The target is Histone acetyltransferase HPA2 and related acetyltransferase.

Target sequence, possibly a single domain (residues named without a prefix): MSTYYFVAASERFLTHTDRLEEVFQERLYNYSRAGKPIDFWLVKNPKFLQLDTFQLMISAIPSPTASIISTDEKFIEFLKLRLEFVVKGTFESKNSNSHAILTSIE

Starting antibody Fv (heavy chain H: and light chain L:, each numbered sequentially): VH: EVKLEESGAELVRPGASVTLSCAASGYDFAYYYMHWVKQPPVGGLEWIGTLKPVNGKTAYNQNFKGRATLTADKSSSTAYMELRSLTSEDSAVYYCTRIPSITEIFLVNPSDDYWGQGTSVTVSS VL: DIQMTQSPSSLSASLGGKVTITCQSSQDVAGLVGWYQHKPGKGPRLLIHYLSRSHPDIPSRFSGSGSGRDYSFSISNLEPEDTATYYCLQRFSSRATFGAGTKLELK

All structures and outcomes here come from computation, and none has been measured.

Q: Round 1 makes H:T103L and L:V29T in the starting design. What is the effect?

A: The pair is predicted to strengthen binding, and this design becomes the template, the base for further mutations. In CDR-H3, H:T103 rests against target residues L20, E21 and F24; leucine keeps these and also reaches T15. Position L:29 has no lasting target contact before or after. A larger hydrophobic side chain plausibly fills the patch at L20 and F24 better, although the mutations are not tested separately.

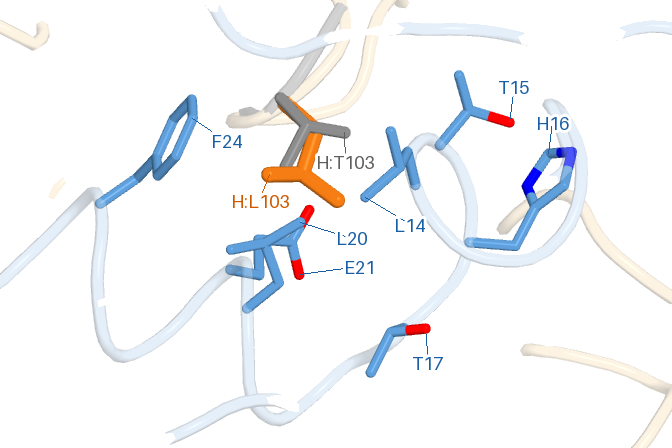
H:T103L beside target T15, L20, E21 and F24, with the old side chain gray, the new one orange and target residues blue. In every panel, a dashed line is a polar contact in that particular model; only those that persist from model to model count as bonds in the text.

Q: How do H:N109G and L:A30G fare in round 2?

A: Their predicted effect is negative, so the template stays. H:N109 gives up a hydrogen bond to target E106. In CDR-L1, L:A30 sits against L28 and Y29, whereas glycine only grazes them and S32. A backbone hydrogen bond to Q25 also shifts from L:F92 to L:S93. Either missing side chain could explain the result, as could the flexibility that glycine adds.

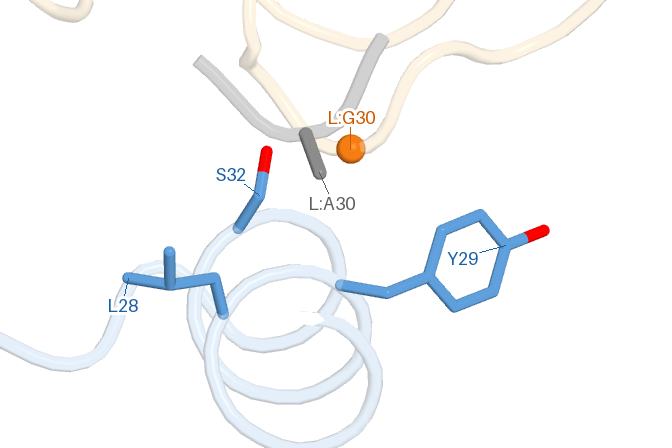
L:A30G with target L28, Y29 and S32.

Q: Round 3 combines H:S101Y with L:F92L. What follows?

A: Binding is predicted to weaken, and neither mutation is kept. Tyrosine at H:101 in CDR-H3 leans on E21, which serine hardly reaches. In CDR-L3, however, leucine loses the contact L:F92 makes with Y29 and its backbone hydrogen bond to Q25, though L:S93 now bonds to Q25. H:Y31 also loses its backbone bond to H16. The lost aromatic contact with Y29 is one possible cost.

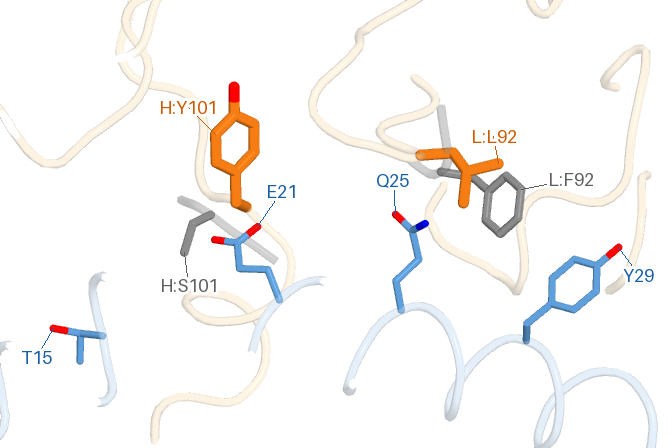
L:F92L and H:S101Y with target T15, E21, Q25 and Y29.

Q: What do H:Y31N and L:L32A do in round 4?

A: They are predicted to be harmful and are dropped. H:Y31 in CDR-H1 lies against both R12 and H16, while asparagine reaches only H16. In CDR-L1, alanine scarcely meets L28, where L:L32 is in firm contact, and nearby L:A30 loses Y29. Both replacements are smaller and probably cover less target surface, which a new hydrogen bond from H:Y32 to H16 does not appear to offset.

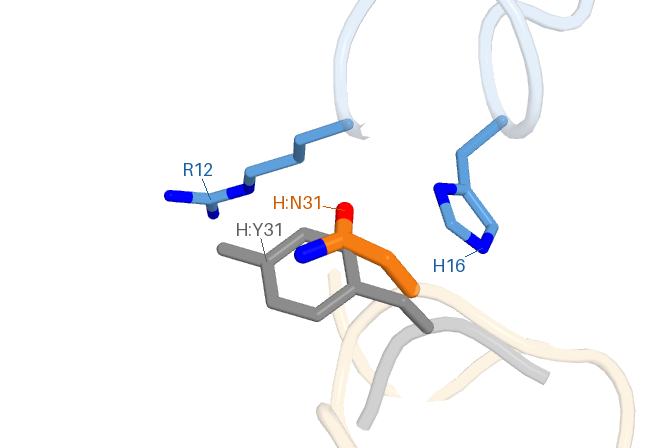
H:Y31N with target R12 and H16.

Q: Round 5 changes adjacent CDR-H3 residues with H:S101R and H:I102G. What is the outcome?

A: The predicted effect is strongly negative, and the template is retained. Arginine finds no stable target partner, and glycine leaves only a trace of the contact between H:I102 and E21. Elsewhere, H:K52 and H:N55 lose hydrogen bonds to the H16 backbone and D18, respectively, and H:F106 leaves I38. Such scattered losses suggest that the loop sits differently, though either mutation could be responsible.

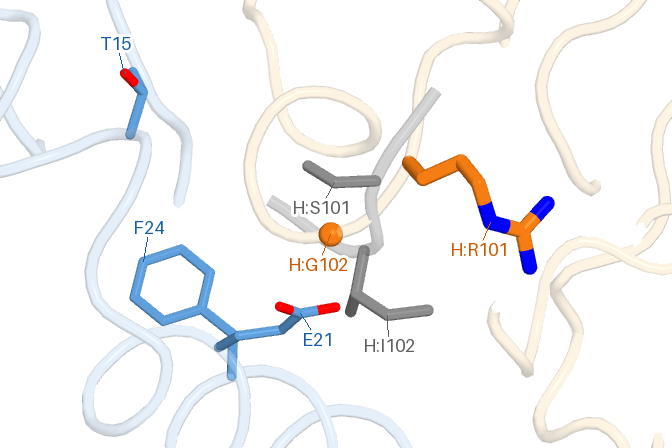
H:I102G and H:S101R with target T15, E21 and F24.

Q: How does the template respond to H:L107I and L:A30S in round 6?

A: These mutations are predicted to weaken binding and are set aside. Isoleucine at H:107 in CDR-H3 still meets L42 and K44, and serine at L:30 still meets L28 and Y29, so the direct contacts do not explain the result. Around them, H:I102 loses E21 and L:F92 loses Y29, while other contacts form.

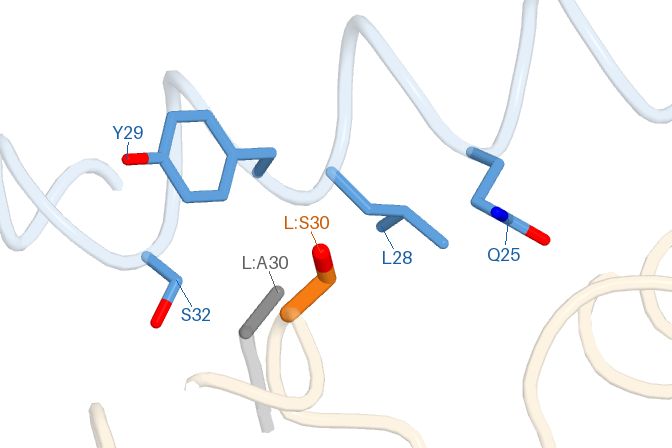
L:A30S with target Q25, L28, Y29 and S32.

Q: Round 7 tries H:Y33S with L:L32Q. What happens?

A: The pair is predicted to be harmful, leaving the template as it is. Serine at H:33 in CDR-H1 removes a faint contact with D18. Glutamine at L:32 stays against L28 and adds a hydrogen bond to Q25. That bond may not repay the cost of taking a polar amide out of water and placing it beside a leucine.

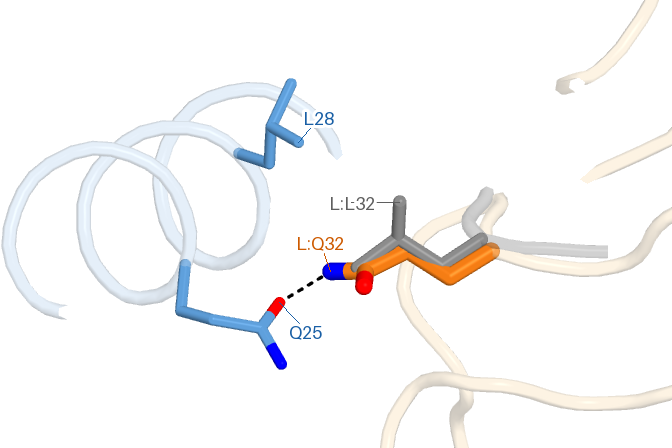
L:L32Q with target Q25 and L28.

Q: What comes of H:L107D and L:S93R in round 8?

A: The predicted effect is positive, and both enter the template. L:S93 in CDR-L3 has no persistent target contact, but arginine forms a salt bridge with E26 and a backbone hydrogen bond to Q25. Aspartate at H:107 keeps L42 and releases K44, which now pairs with H:E104. H:V108 gains W41, although some contacts with T15 and H16 disappear. Better charge matching is a reasonable explanation, but neither mutation can take sole credit.

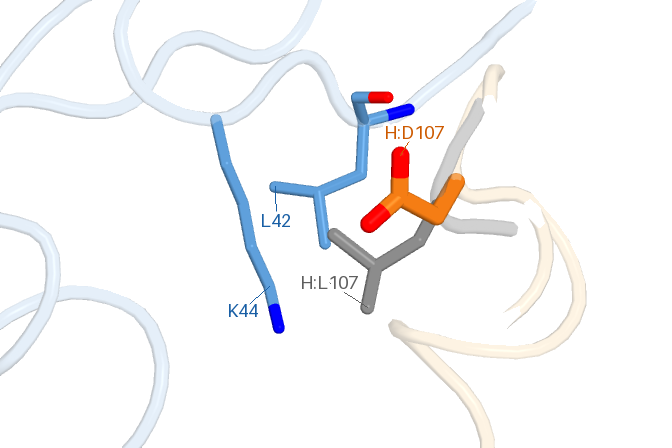
H:L107D with target L42 and K44.

Q: Round 9 introduces H:F106N and L:R53I. How do they compare with the template?

A: They are predicted to weaken binding and are discarded. H:F106 in CDR-H3 nestles among F24, L28, I38 and F40. Asparagine keeps the backbone pairing with L42 and bonds to the F40 backbone, but packs against only F24 and L28, so it probably fills this hydrophobic site poorly. In CDR-L2, isoleucine loses the glancing contact of L:R53 with W41. The salt bridge from L:R93 to E26 also goes.

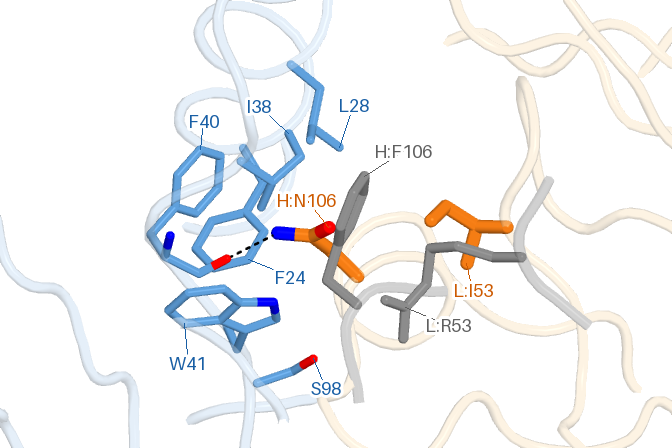
H:F106N and L:R53I with target F24, L28, I38, F40 and W41.

Q: What is the effect of H:E104D and H:F106I in round 10?

A: The pair is predicted to be harmless, with no clear gain, so the template stands. Isoleucine keeps F24, L28, F40 and the backbone bond to L42, trading contact with I38 for packing against L42. The shorter aspartate at H:104 loses the K44 salt bridge. Set beside round 9, this suggests that H:106 needs hydrophobic bulk more than an aromatic ring.

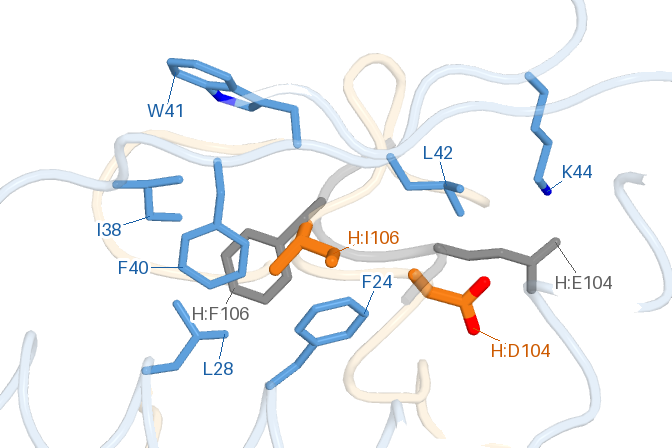
H:F106I and H:E104D with target F24, L28, I38, F40, L42 and K44.

Q: Round 11 pairs H:Y31H with H:V108I. What results?

A: The predicted effect is negative, and neither carries forward. Histidine lies against H16 and makes a backbone hydrogen bond to it but, like asparagine in round 4, loses R12. In CDR-H3, isoleucine at H:108 keeps the L42 backbone bond and contacts with target V43 and L102, yet loses W41 despite being larger. Either loss may outweigh the contacts gained elsewhere.

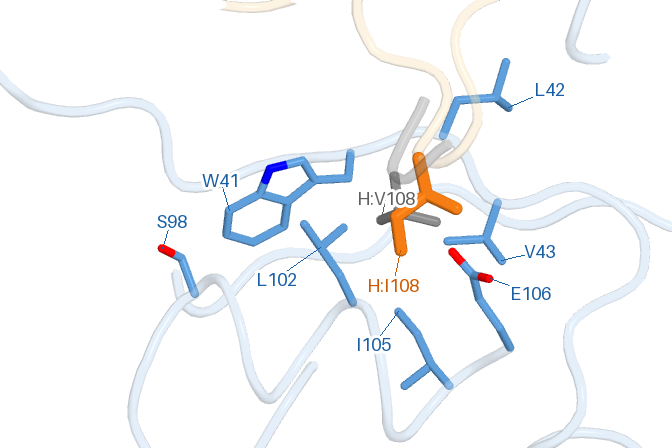
H:V108I with target W41, L42, V43 and L102.

Q: How do H:Y31D and H:K52R fare in round 12?

A: Predicted binding is about the same, and the template is unchanged. Aspartate replaces the tyrosine's packing against R12 with a salt bridge, while touching and hydrogen bonding to H16. In CDR-H2, arginine reproduces the lysine's bond to the T15 backbone and its salt bridge with D18. It seems that H:31 can engage R12 through either charge or ring contact.

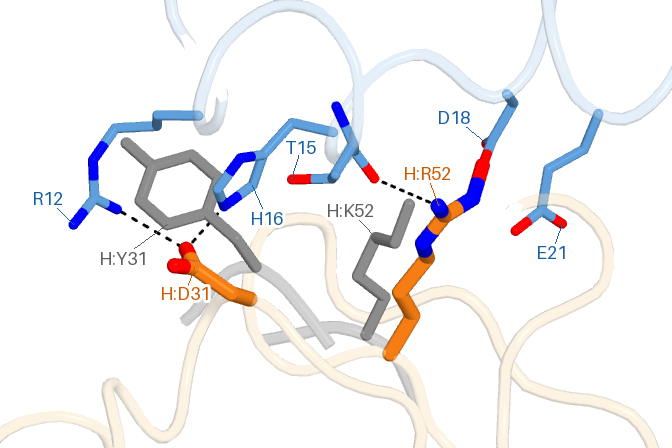
H:K52R and H:Y31D with target R12, T15, H16 and D18.

Q: Round 13 makes H:Y31F and L:S52G. What follows?

A: Together they are predicted to be helpful, and this design becomes the template. Phenylalanine covers R12 and H16 as tyrosine does, and L:52 in CDR-L2 has no lasting target contact in either form. The mutated residues' own contacts therefore leave the gain unexplained. It may be indirect: H:Y33 now hydrogen bonds to D18, H:S101 bonds to E21 and H:L103 reaches L42, although L:R93 loses E26.

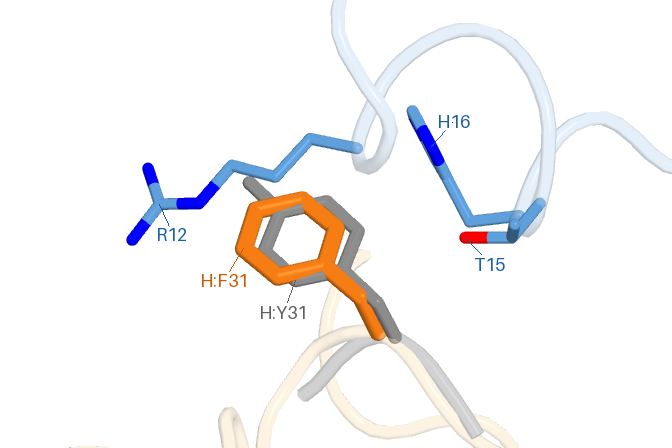
H:Y31F with target R12, T15 and H16.

Q: What do H:K57R and H:L103V do in round 14?

A: Their predicted effect is neutral, so they are not adopted. Arginine at H:57 in CDR-H2 preserves the packing and salt bridge with D18. Valine meets the same residues as H:L103, namely T15, L20, E21, F24 and L42. Since valine is close in size to the original threonine, hydrophobic character may matter more here than length.

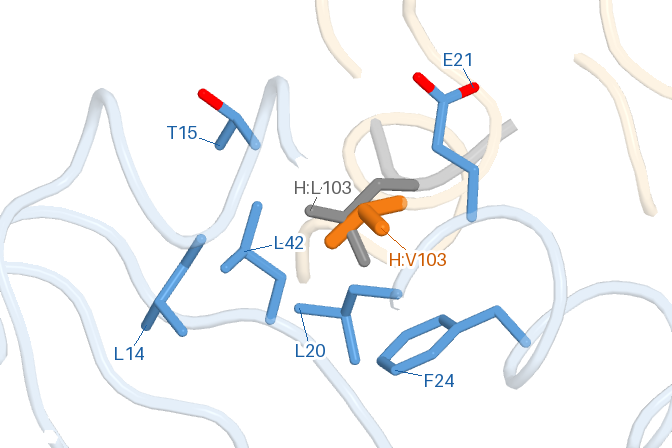
H:L103V with target T15, L20, E21, F24 and L42.

Q: Round 15 tests H:Y32N with H:D107G. What is the outcome?

A: Binding is predicted to weaken greatly, and both are rejected. In CDR-H1, asparagine exchanges the hydrogen bond between H:Y32 and E11 for one to H16. Glycine only skims L42, where H:D107 makes firm contact. H:S101 also loses its bond to E21, H:L103 loses L42 and H:V108 loses W41. Glycine may loosen CDR-H3 along the target strand, though the lost E11 bond could contribute too.

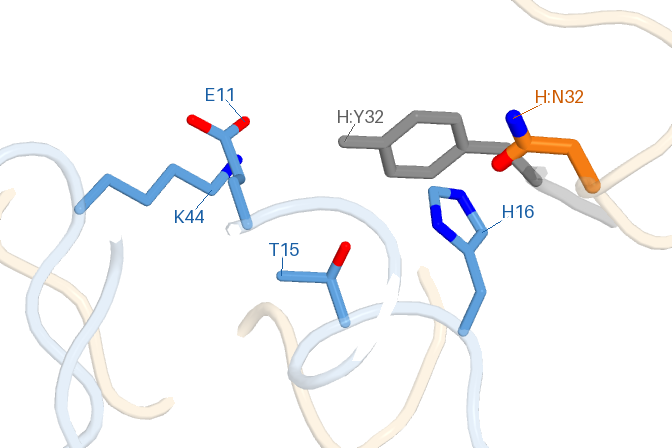
H:Y32N with target E11, T15, H16 and K44.

Q: How does the template respond to H:N55F and H:S101G in round 16?

A: The mutations are predicted to be harmless but offer no advantage, and are not kept. H:N55 in CDR-H2 just brushes D18, whereas phenylalanine settles against H16 and T17. Glycine gives up the hydrogen bond from H:S101 to E21. The gain and loss may cancel, or both may be minor.

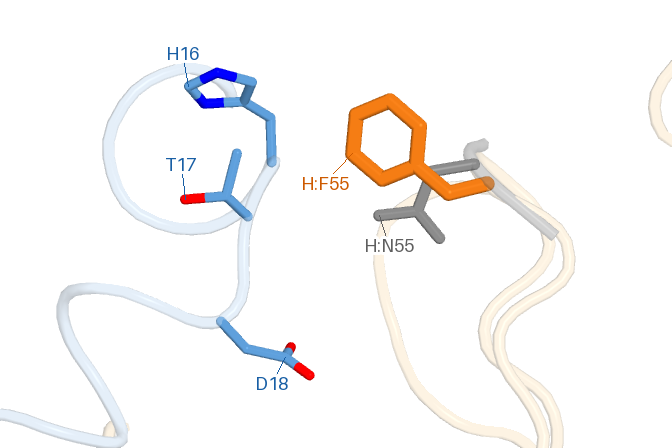
H:N55F with target H16, T17 and D18.

Q: Round 17 combines H:I102L with L:R93Y. What happens?

A: Little change in binding is predicted, so the template stays. Leucine at H:102 touches E21 and Q25 just as isoleucine does. L:R93, which forms a salt bridge with E22 in this template, gives way to a tyrosine that lies against E22 and Q25 and keeps the backbone bond to Q25. Packing may thus substitute for charge at L:93.

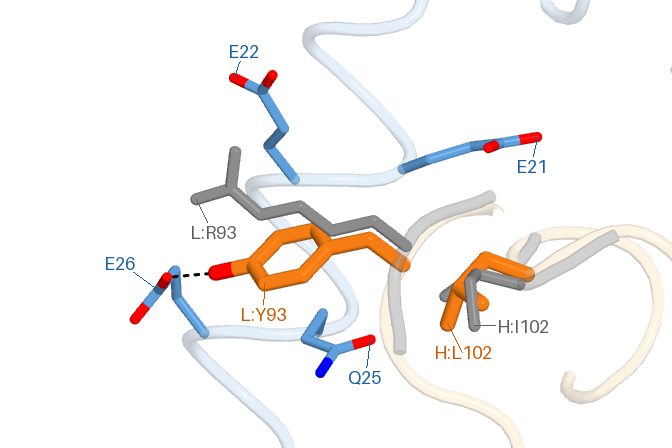
L:R93Y and H:I102L with target E21, E22, Q25 and E26.

The best design overall is the template from round 13, which is predicted to bind far better than the start. It carries H:Y31F, H:T103L, H:L107D, L:V29T, L:S52G and L:S93R.

Final sequence: VH: EVKLEESGAELVRPGASVTLSCAASGYDFAFYYMHWVKQPPVGGLEWIGTLKPVNGKTAYNQNFKGRATLTADKSSSTAYMELRSLTSEDSAVYYCTRIPSILEIFDVNPSDDYWGQGTSVTVSS VL: DIQMTQSPSSLSASLGGKVTITCQSSQDTAGLVGWYQHKPGKGPRLLIHYLGRSHPDIPSRFSGSGSGRDYSFSISNLEPEDTATYYCLQRFRSRATFGAGTKLELK

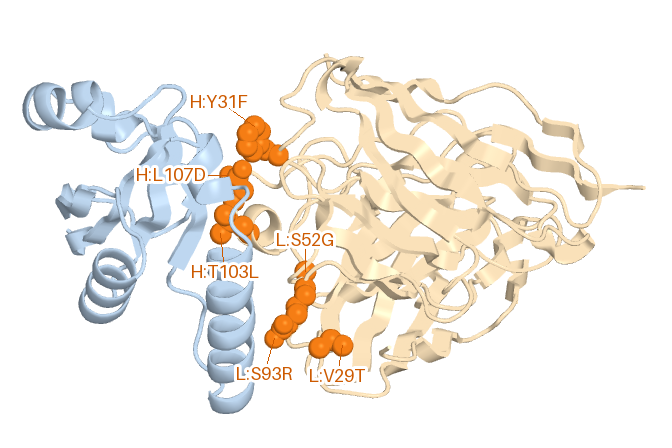
The whole final complex, with the target pale blue, the binder pale orange and side chains that differ from the start as orange spheres.

Because mutations come in pairs, the preferences of single positions remain inferences. The predictions favor a CDR-H3 that carries the interface with nonpolar side chains: leucine or valine at H:103 against L20 and F24, phenylalanine or isoleucine at H:106 against F24, L28 and F40, and isoleucine or leucine at H:102. The backbones of H:106 and H:108 pair with L42, with aspartate at H:107 and valine at H:108 in the favored design.

Around this core, the predictions favor a residue at H:31 that engages both R12 and H16, such as phenylalanine, and positive charges at H:52 and H:57 facing D18. On the light chain, they favor nonpolar L:A30, L:L32 and L:F92 along the helix bearing Q25, L28 and Y29, with arginine or tyrosine at L:93 near E22.

The changes to avoid, by these predictions, are polar replacements at H:106, L:30 or L:32, smaller side chains at the light chain's contacts with L28 and Y29, and substitutions at H:31 that abandon R12. The largest predicted losses come from pairs that put glycine at H:102 or H:107, although glycine is tolerated at H:101.